# Design review: a minibinder against a flax ARM repeat protein

This site on an ARM repeat superfamily protein from Linum tenue mixes exposed hydrophobic side chains with lysines, arginines and glutamates. A binder has to cover the greasy helical surface without stranding those charges away from water or a partner.

Target sequence: MFPLDEADCVGIASDPSKVGFLANLLFHSSIEARVNSAAMVEMVVVGTRCSDLRAAAVSGVEEILEGVVEMLRNPIPYPLTLKIGIKAMFALCLAKQT

Starting binder, 92 residues: MSKKKRMKILLKELAKEFKEVLQNFDNYSDVFKKILNILLDLIELIIKGDDDDDDDEFRKKRKSKTKELYNYMKKNGFDLNADKYEDIIKEF

All structures and changes in binding described here are computed, not measured. Each mutant is built from and compared with the working design, the best binder so far. Edited positions always belong to the binder.

## p.Leu11Met and p.Glu17Asp

Under p.Leu11Met and p.Glu17Asp, the predicted interface is about as strong as before. In helix 1, Leu11 rests on target Leu65, whereas methionine finds no steady partner. The shorter Asp17 keeps the salt bridge to target Arg73, suggesting that either acid can reach it. The starting binder remains the working design.

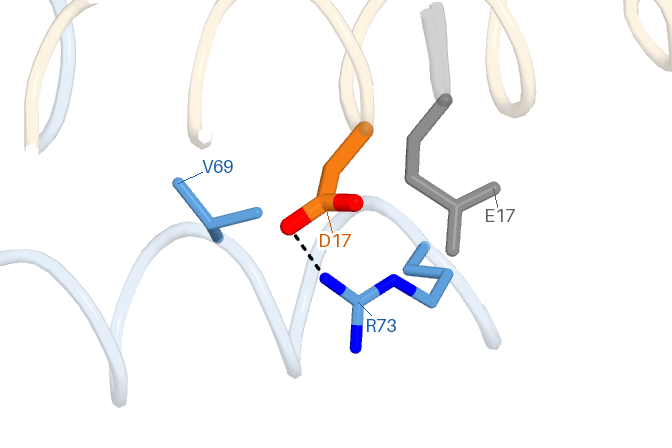
The p.Glu17Asp edit near target Val69 and Arg73, with the old side chain gray, the new one orange and target residues blue. Each close-up shows one of several predicted models, with close polar atoms joined by dashes; the discussion ignores those that don't recur across predictions.

## p.Phe78Tyr and p.Asp79Gln

Together, p.Phe78Tyr and p.Asp79Gln weaken the modelled interaction and are dropped. In the loop after helix 3, Tyr78 keeps phenylalanine's contacts with target Lys83 and Lys87 but leaves Ile86. Gln79 preserves the backbone hydrogen bond to target Lys87. Removing a negative charge beside these lysines may contribute to the loss.

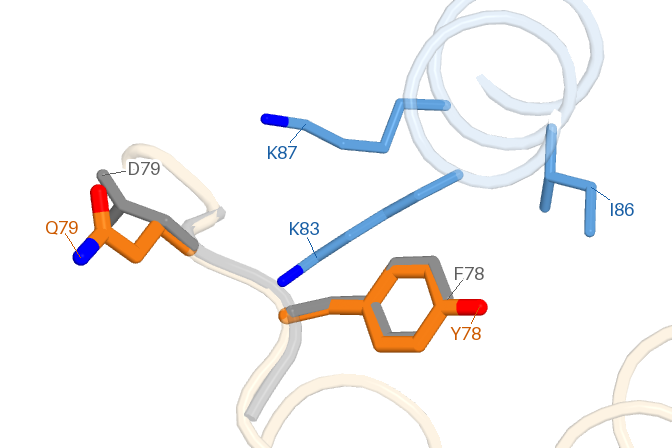
The p.Phe78Tyr and p.Asp79Gln edits beside target Lys83, Ile86 and Lys87.

## p.Met7Ile and p.Thr66Ala

For p.Met7Ile with p.Thr66Ala, computed binding is roughly level with the working design, which stays unchanged. Ile7 in helix 1 holds target Leu65 but loses Glu62. In helix 3, Ala66 cannot make threonine's hydrogen bond to target Gln97 and only grazes Phe90 and Leu94. The lost contacts appear dispensable here, unless something offsets them.

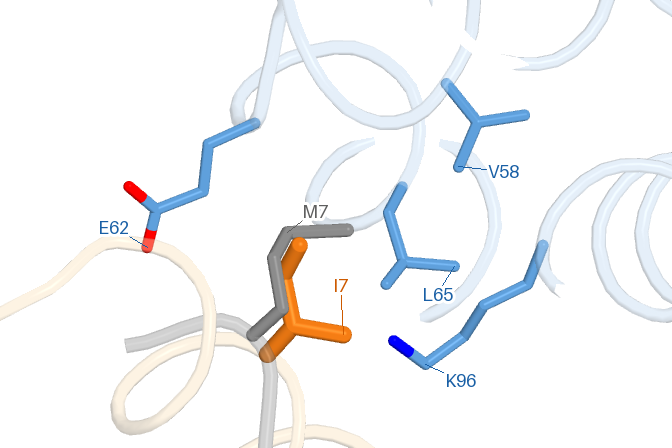
The p.Met7Ile edit among target Val58, Glu62, Leu65 and Lys96.

## p.Asn24Tyr and p.Phe92Ile

The mutant carrying p.Asn24Tyr and p.Phe92Ile is predicted to be the stronger binder and becomes the working design. Position 24 in helix 1 has no steady target contact with either side chain. At the C terminus, Phe92 lies against target Leu94, Gln97 and Thr98, while isoleucine retains only Gln97. These contacts do not explain the gain, and neither edit can take sole credit.

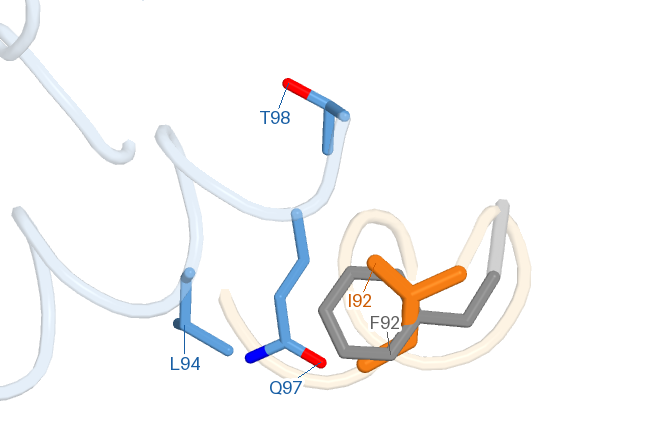
The p.Phe92Ile edit beside target Leu94, Gln97 and Thr98.

## p.Tyr70Glu and p.Ile89Leu

With p.Tyr70Glu and p.Ile89Leu, the binder is expected to associate less readily, so neither is kept. Position 70 in helix 3 still meets target Phe90, but a carboxylate is probably a poorer neighbour for that ring than tyrosine. Position 89 in helix 4 only brushes target Leu94 before and after.

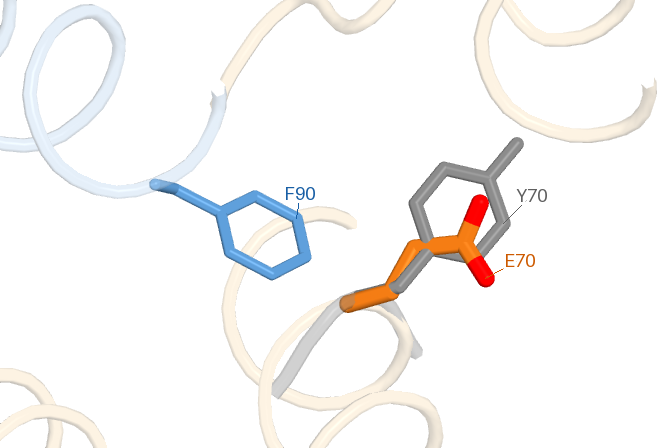
The p.Tyr70Glu edit next to target Phe90.

## p.Leu14Gly and p.Tyr28Leu

Under p.Leu14Gly and p.Tyr28Leu, the predicted interface becomes stronger, and both edits join the working design. Gly14 in helix 1 largely gives up target Val69, and loop residue Leu28 loosens the contact with target Leu82.

Elsewhere, binder Arg6 and Glu13 gain salt bridges to target Glu66 and Arg73, and binder Glu17 reaches target Leu72, although some packing against target Ile86, Met89 and Gln97 is lost. Removing bulk may let helix 1 settle differently, outweighing glycine's usual cost in a helix.

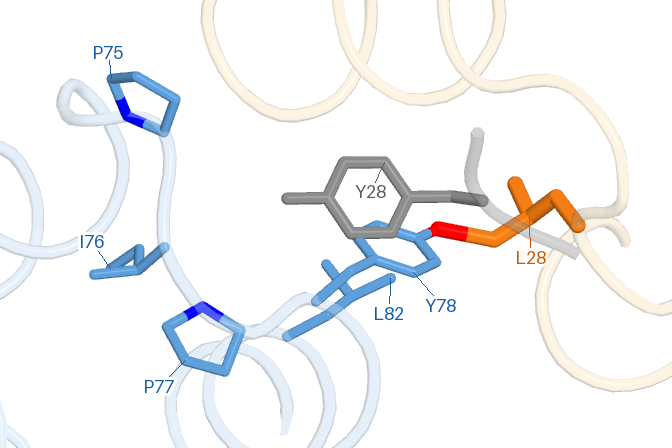
The p.Tyr28Leu edit near target Pro75, Pro77, Tyr78 and Leu82.

## p.Leu10Met and p.Lys84Ile

Combining p.Leu10Met with p.Lys84Ile weakens the modelled interaction, and the pair is discarded. Met10 in helix 1 keeps target Glu62, Leu65 and Glu66, while Ile84 in helix 4 keeps target Val46 but loses Gly47. The new salt bridges from binder Arg6 and Glu13 disappear, which may outweigh packing gained elsewhere.

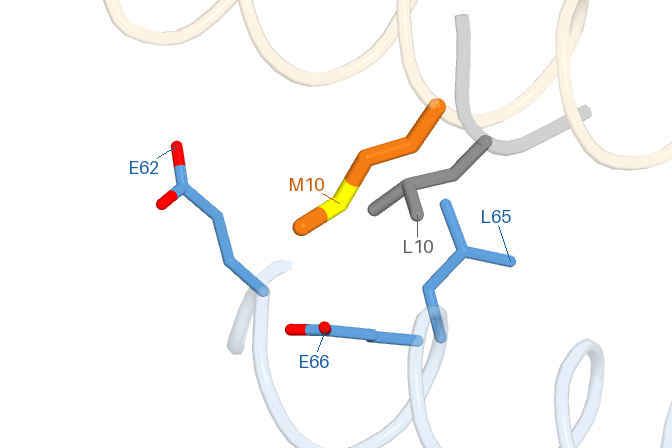
The p.Leu10Met edit against target Glu62, Leu65 and Glu66.

## p.Leu36Met and p.Ile92Asn

For p.Leu36Met with p.Ile92Asn, computed binding shows a large loss, and the working design stands. Met36 in helix 2 adds target Leu82 to its contact with Ile86. Asn92 moves from target Gln97 to Thr98, and binder Tyr85 loses its packing against target Glu42. A polar terminal side chain may be costly, but these modest shifts do not explain so large a drop.

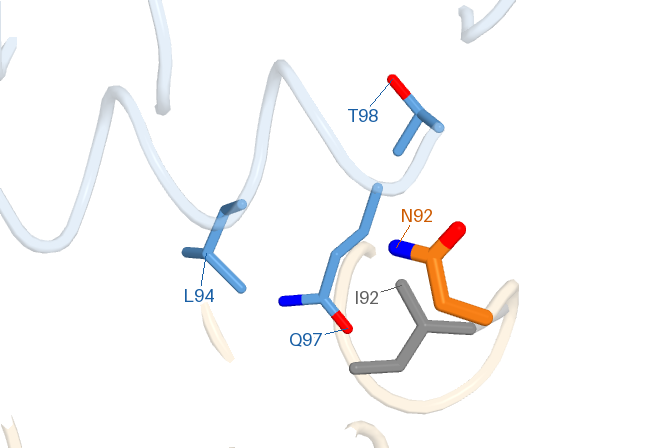
The p.Ile92Asn edit beside target Leu94, Gln97 and Thr98.

## p.Ile88Tyr and p.Ile92Lys

The mutant carrying p.Ile88Tyr and p.Ile92Lys is predicted to be the weaker binder and is set aside. Ile88 in helix 4 fits among target Val46, Arg54 and Leu94; tyrosine keeps Leu94 but trades the others for Thr98. Lys92 leaves target Gln97 without finding a lasting partner. Compact hydrophobic side chains seem better suited to this end.

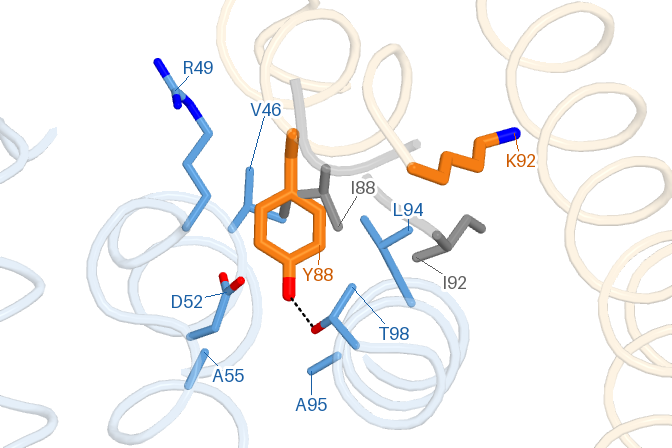
The p.Ile88Tyr and p.Ile92Lys edits near target Val46, Arg49, Leu94 and Thr98.

## p.Leu80Val and p.Tyr85Asn

With p.Leu80Val and p.Tyr85Asn, association is expected to be less favorable, and neither carries forward. Tyr85 in helix 4 hydrogen-bonds to target Glu42 and covers Val46, Phe90 and Leu94. Asparagine loses that bond and only skims the patch, while loop residue Val80 gives up leucine's contact with target Lys87. Both replacements appear too short.

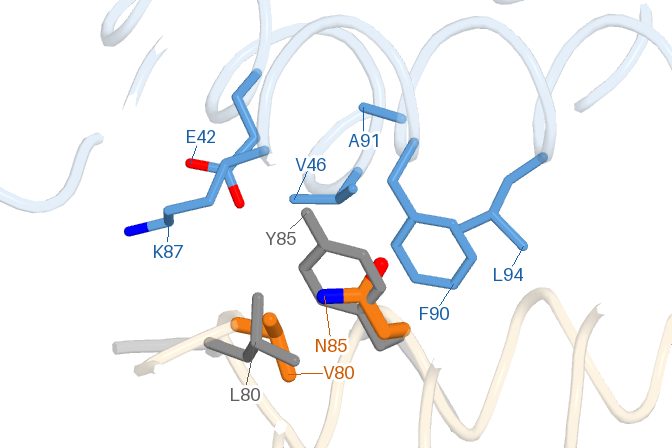
The p.Tyr85Asn and p.Leu80Val edits with target Glu42, Val46, Lys87, Phe90 and Leu94.

## p.Met7Val and p.Glu17Tyr

Under p.Met7Val and p.Glu17Tyr, the predicted interface becomes weaker, so both are dropped. Val7 retains target Glu62 but no longer reaches Gly60 or Leu65. Tyr17 stays against target Leu72 but cannot form the salt bridge to Arg73. The earlier, tolerated Ile7 and Asp17 preserve the Leu65 contact and the bridge respectively, so either loss could matter.

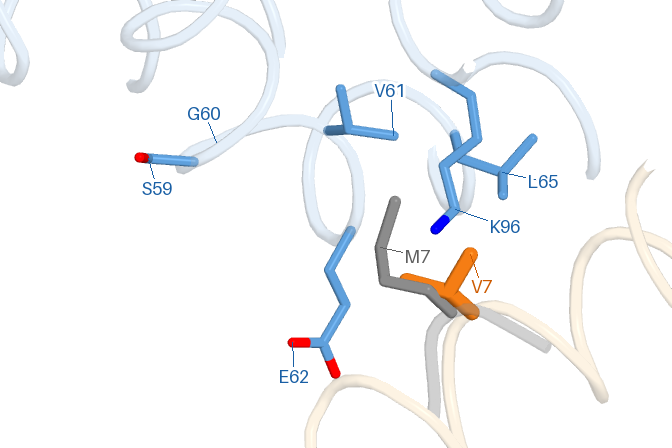
The p.Met7Val edit near target Gly60, Glu62 and Leu65.

## p.Gly14Val and p.Phe18Lys

Pairing p.Gly14Val with p.Phe18Lys weakens the modelled interaction, leaving the working design in place. Val14 regains target Val69. Phe18 in helix 1 spans target Leu72, Leu82, Ile86 and Met89, whereas lysine makes no stable contact. Replacing a ring with a charge at this hydrophobic patch is a likely cause, though bulk at position 14 may also hurt.

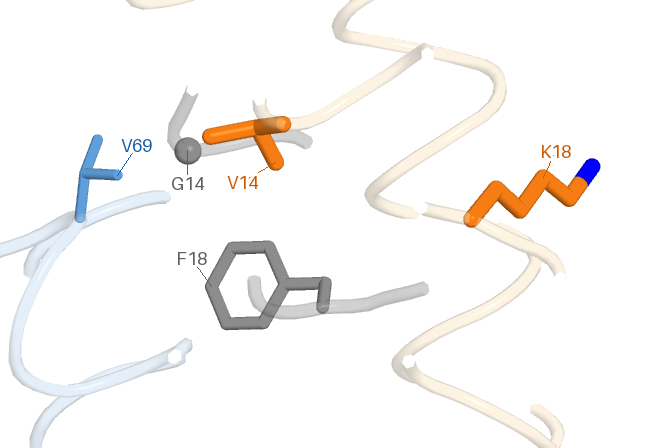
The p.Phe18Lys and p.Gly14Val edits with target Val69, the old binder laid onto the new pose.

## p.Leu10Met and p.Leu69Phe

For p.Leu10Met with p.Leu69Phe, computed binding falls, and neither is retained. This time Met10 loses target Glu62. Phe69 in helix 3 keeps target Phe90 and adds Ile86, but the wider reach brings no net benefit. The recurrence of Met10 casts suspicion on it without isolating its effect.

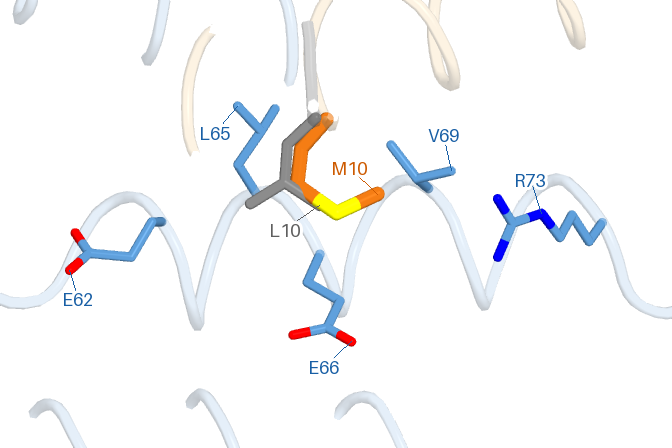
The p.Leu10Met edit with target Glu62, Leu65, Glu66, Val69 and Arg73.

## p.Leu10Phe and p.Asn81Glu

The mutant carrying p.Leu10Phe and p.Asn81Glu is predicted to bind more weakly and is discarded. Phe10 keeps leucine's target partners, and loop position 81 has no steady contact either way. Binder Arg6 and Glu13 again lose their salt bridges, and binder Met7 shifts from target Glu62 to Val58 and Lys96. The ring may displace helix 1.

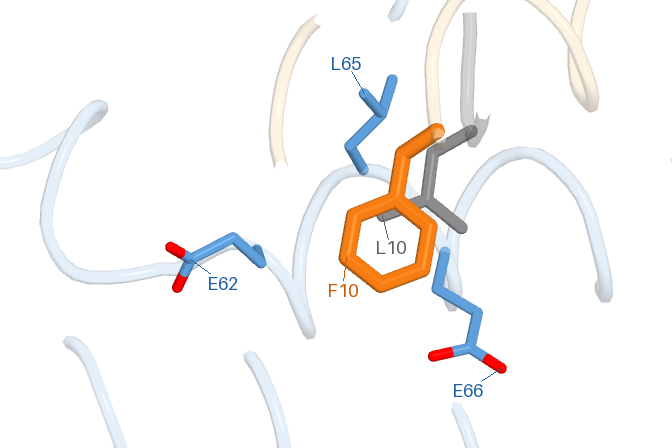
The p.Leu10Phe edit against target Glu62, Leu65 and Glu66.

## p.Glu13Leu and p.Tyr85Ala

With p.Glu13Leu and p.Tyr85Ala, the binder is expected to associate less readily, so the working design holds. Leu13 in helix 1 exchanges the salt bridge to target Arg73 for a faint contact with Val69. Ala85 loses the hydrogen bond to target Glu42 and nearly all of tyrosine's packing. Either loss could explain the result.

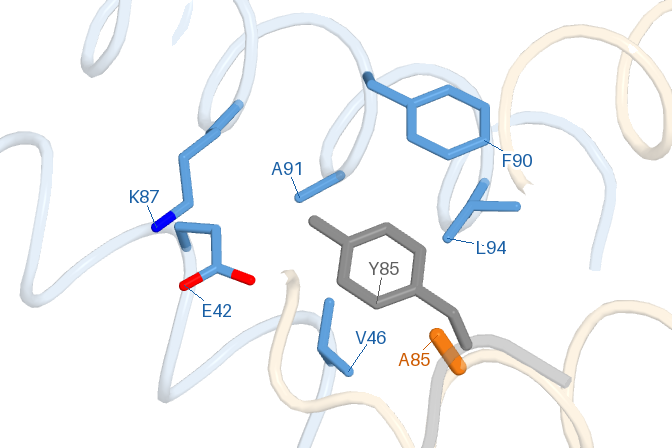
The p.Tyr85Ala edit among target Glu42, Val46, Phe90 and Leu94.

## p.Leu10Phe and p.Leu80Tyr

Under p.Leu10Phe and p.Leu80Tyr, the predicted interface becomes much weaker, and both are rejected. Phe10 still meets target Glu62, Leu65 and Glu66, and Tyr80 still lies along target Lys87. Binder Arg6 loses its bridge to target Glu66 and binder Leu39 leaves target Ile86, while the binder loop gains contacts with target Lys83 and Ile86. Crowding is plausible, but the contacts do not account for the size of the loss.

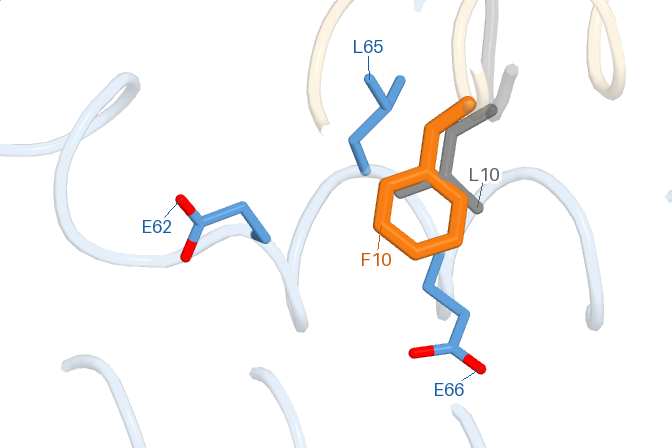
The p.Leu10Phe edit beside target Glu62, Leu65 and Glu66.

## The resulting design

The best design carries p.Leu14Gly, p.Asn24Tyr, p.Tyr28Leu and p.Phe92Ile. It is predicted to bind better than the starting binder, and its interface is modelled with confidence.

Final sequence: MSKKKRMKILLKEGAKEFKEVLQYFDNLSDVFKKILNILLDLIELIIKGDDDDDDDEFRKKRKSKTKELYNYMKKNGFDLNADKYEDIIKEI

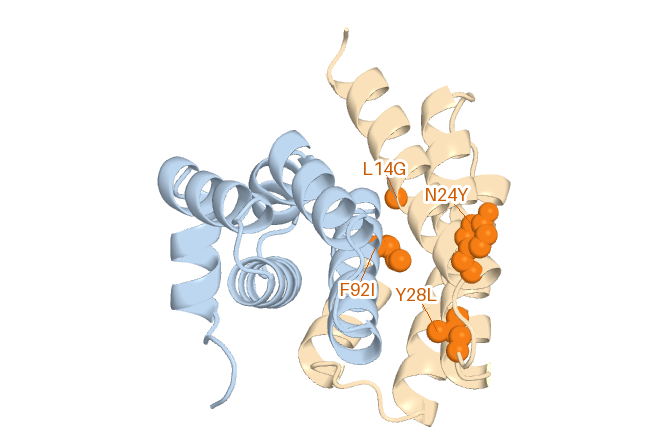
The final complex, with the target pale blue, the binder pale orange and side chains that differ from the start as orange spheres.

## What this target wants

Because every mutant pairs its edits, preferences at single positions remain inferences. The predictions favor a hydrophobic centre, with binder Phe18 on the target's Leu72, Leu82, Ile86 and Met89 patch and binder Tyr70 against target Phe90. Binder Tyr85 supplies both a ring for that surface and a hydroxyl for target Glu42. Binder Phe32, Ile35, Leu39 and Leu42 add packing from helix 2, though they are untested.

Around this centre, the predictions favor leucine at binder positions 10 and 80, isoleucine at 88 and 92, and reduced bulk at 14 and 28 together. At the rim they favor complementary charges: binder Arg6 facing target Glu66, acids at binder positions 13 and 17 facing target Arg73, and binder Asp79 near target Lys83.

They disfavor charges at binder positions 18 and 70, polar side chains at 92, short ones at 85, and aromatic rings at 10, 80 and 88. Extra contact alone is a poor guide, since larger side chains often accompany weaker predicted binding here.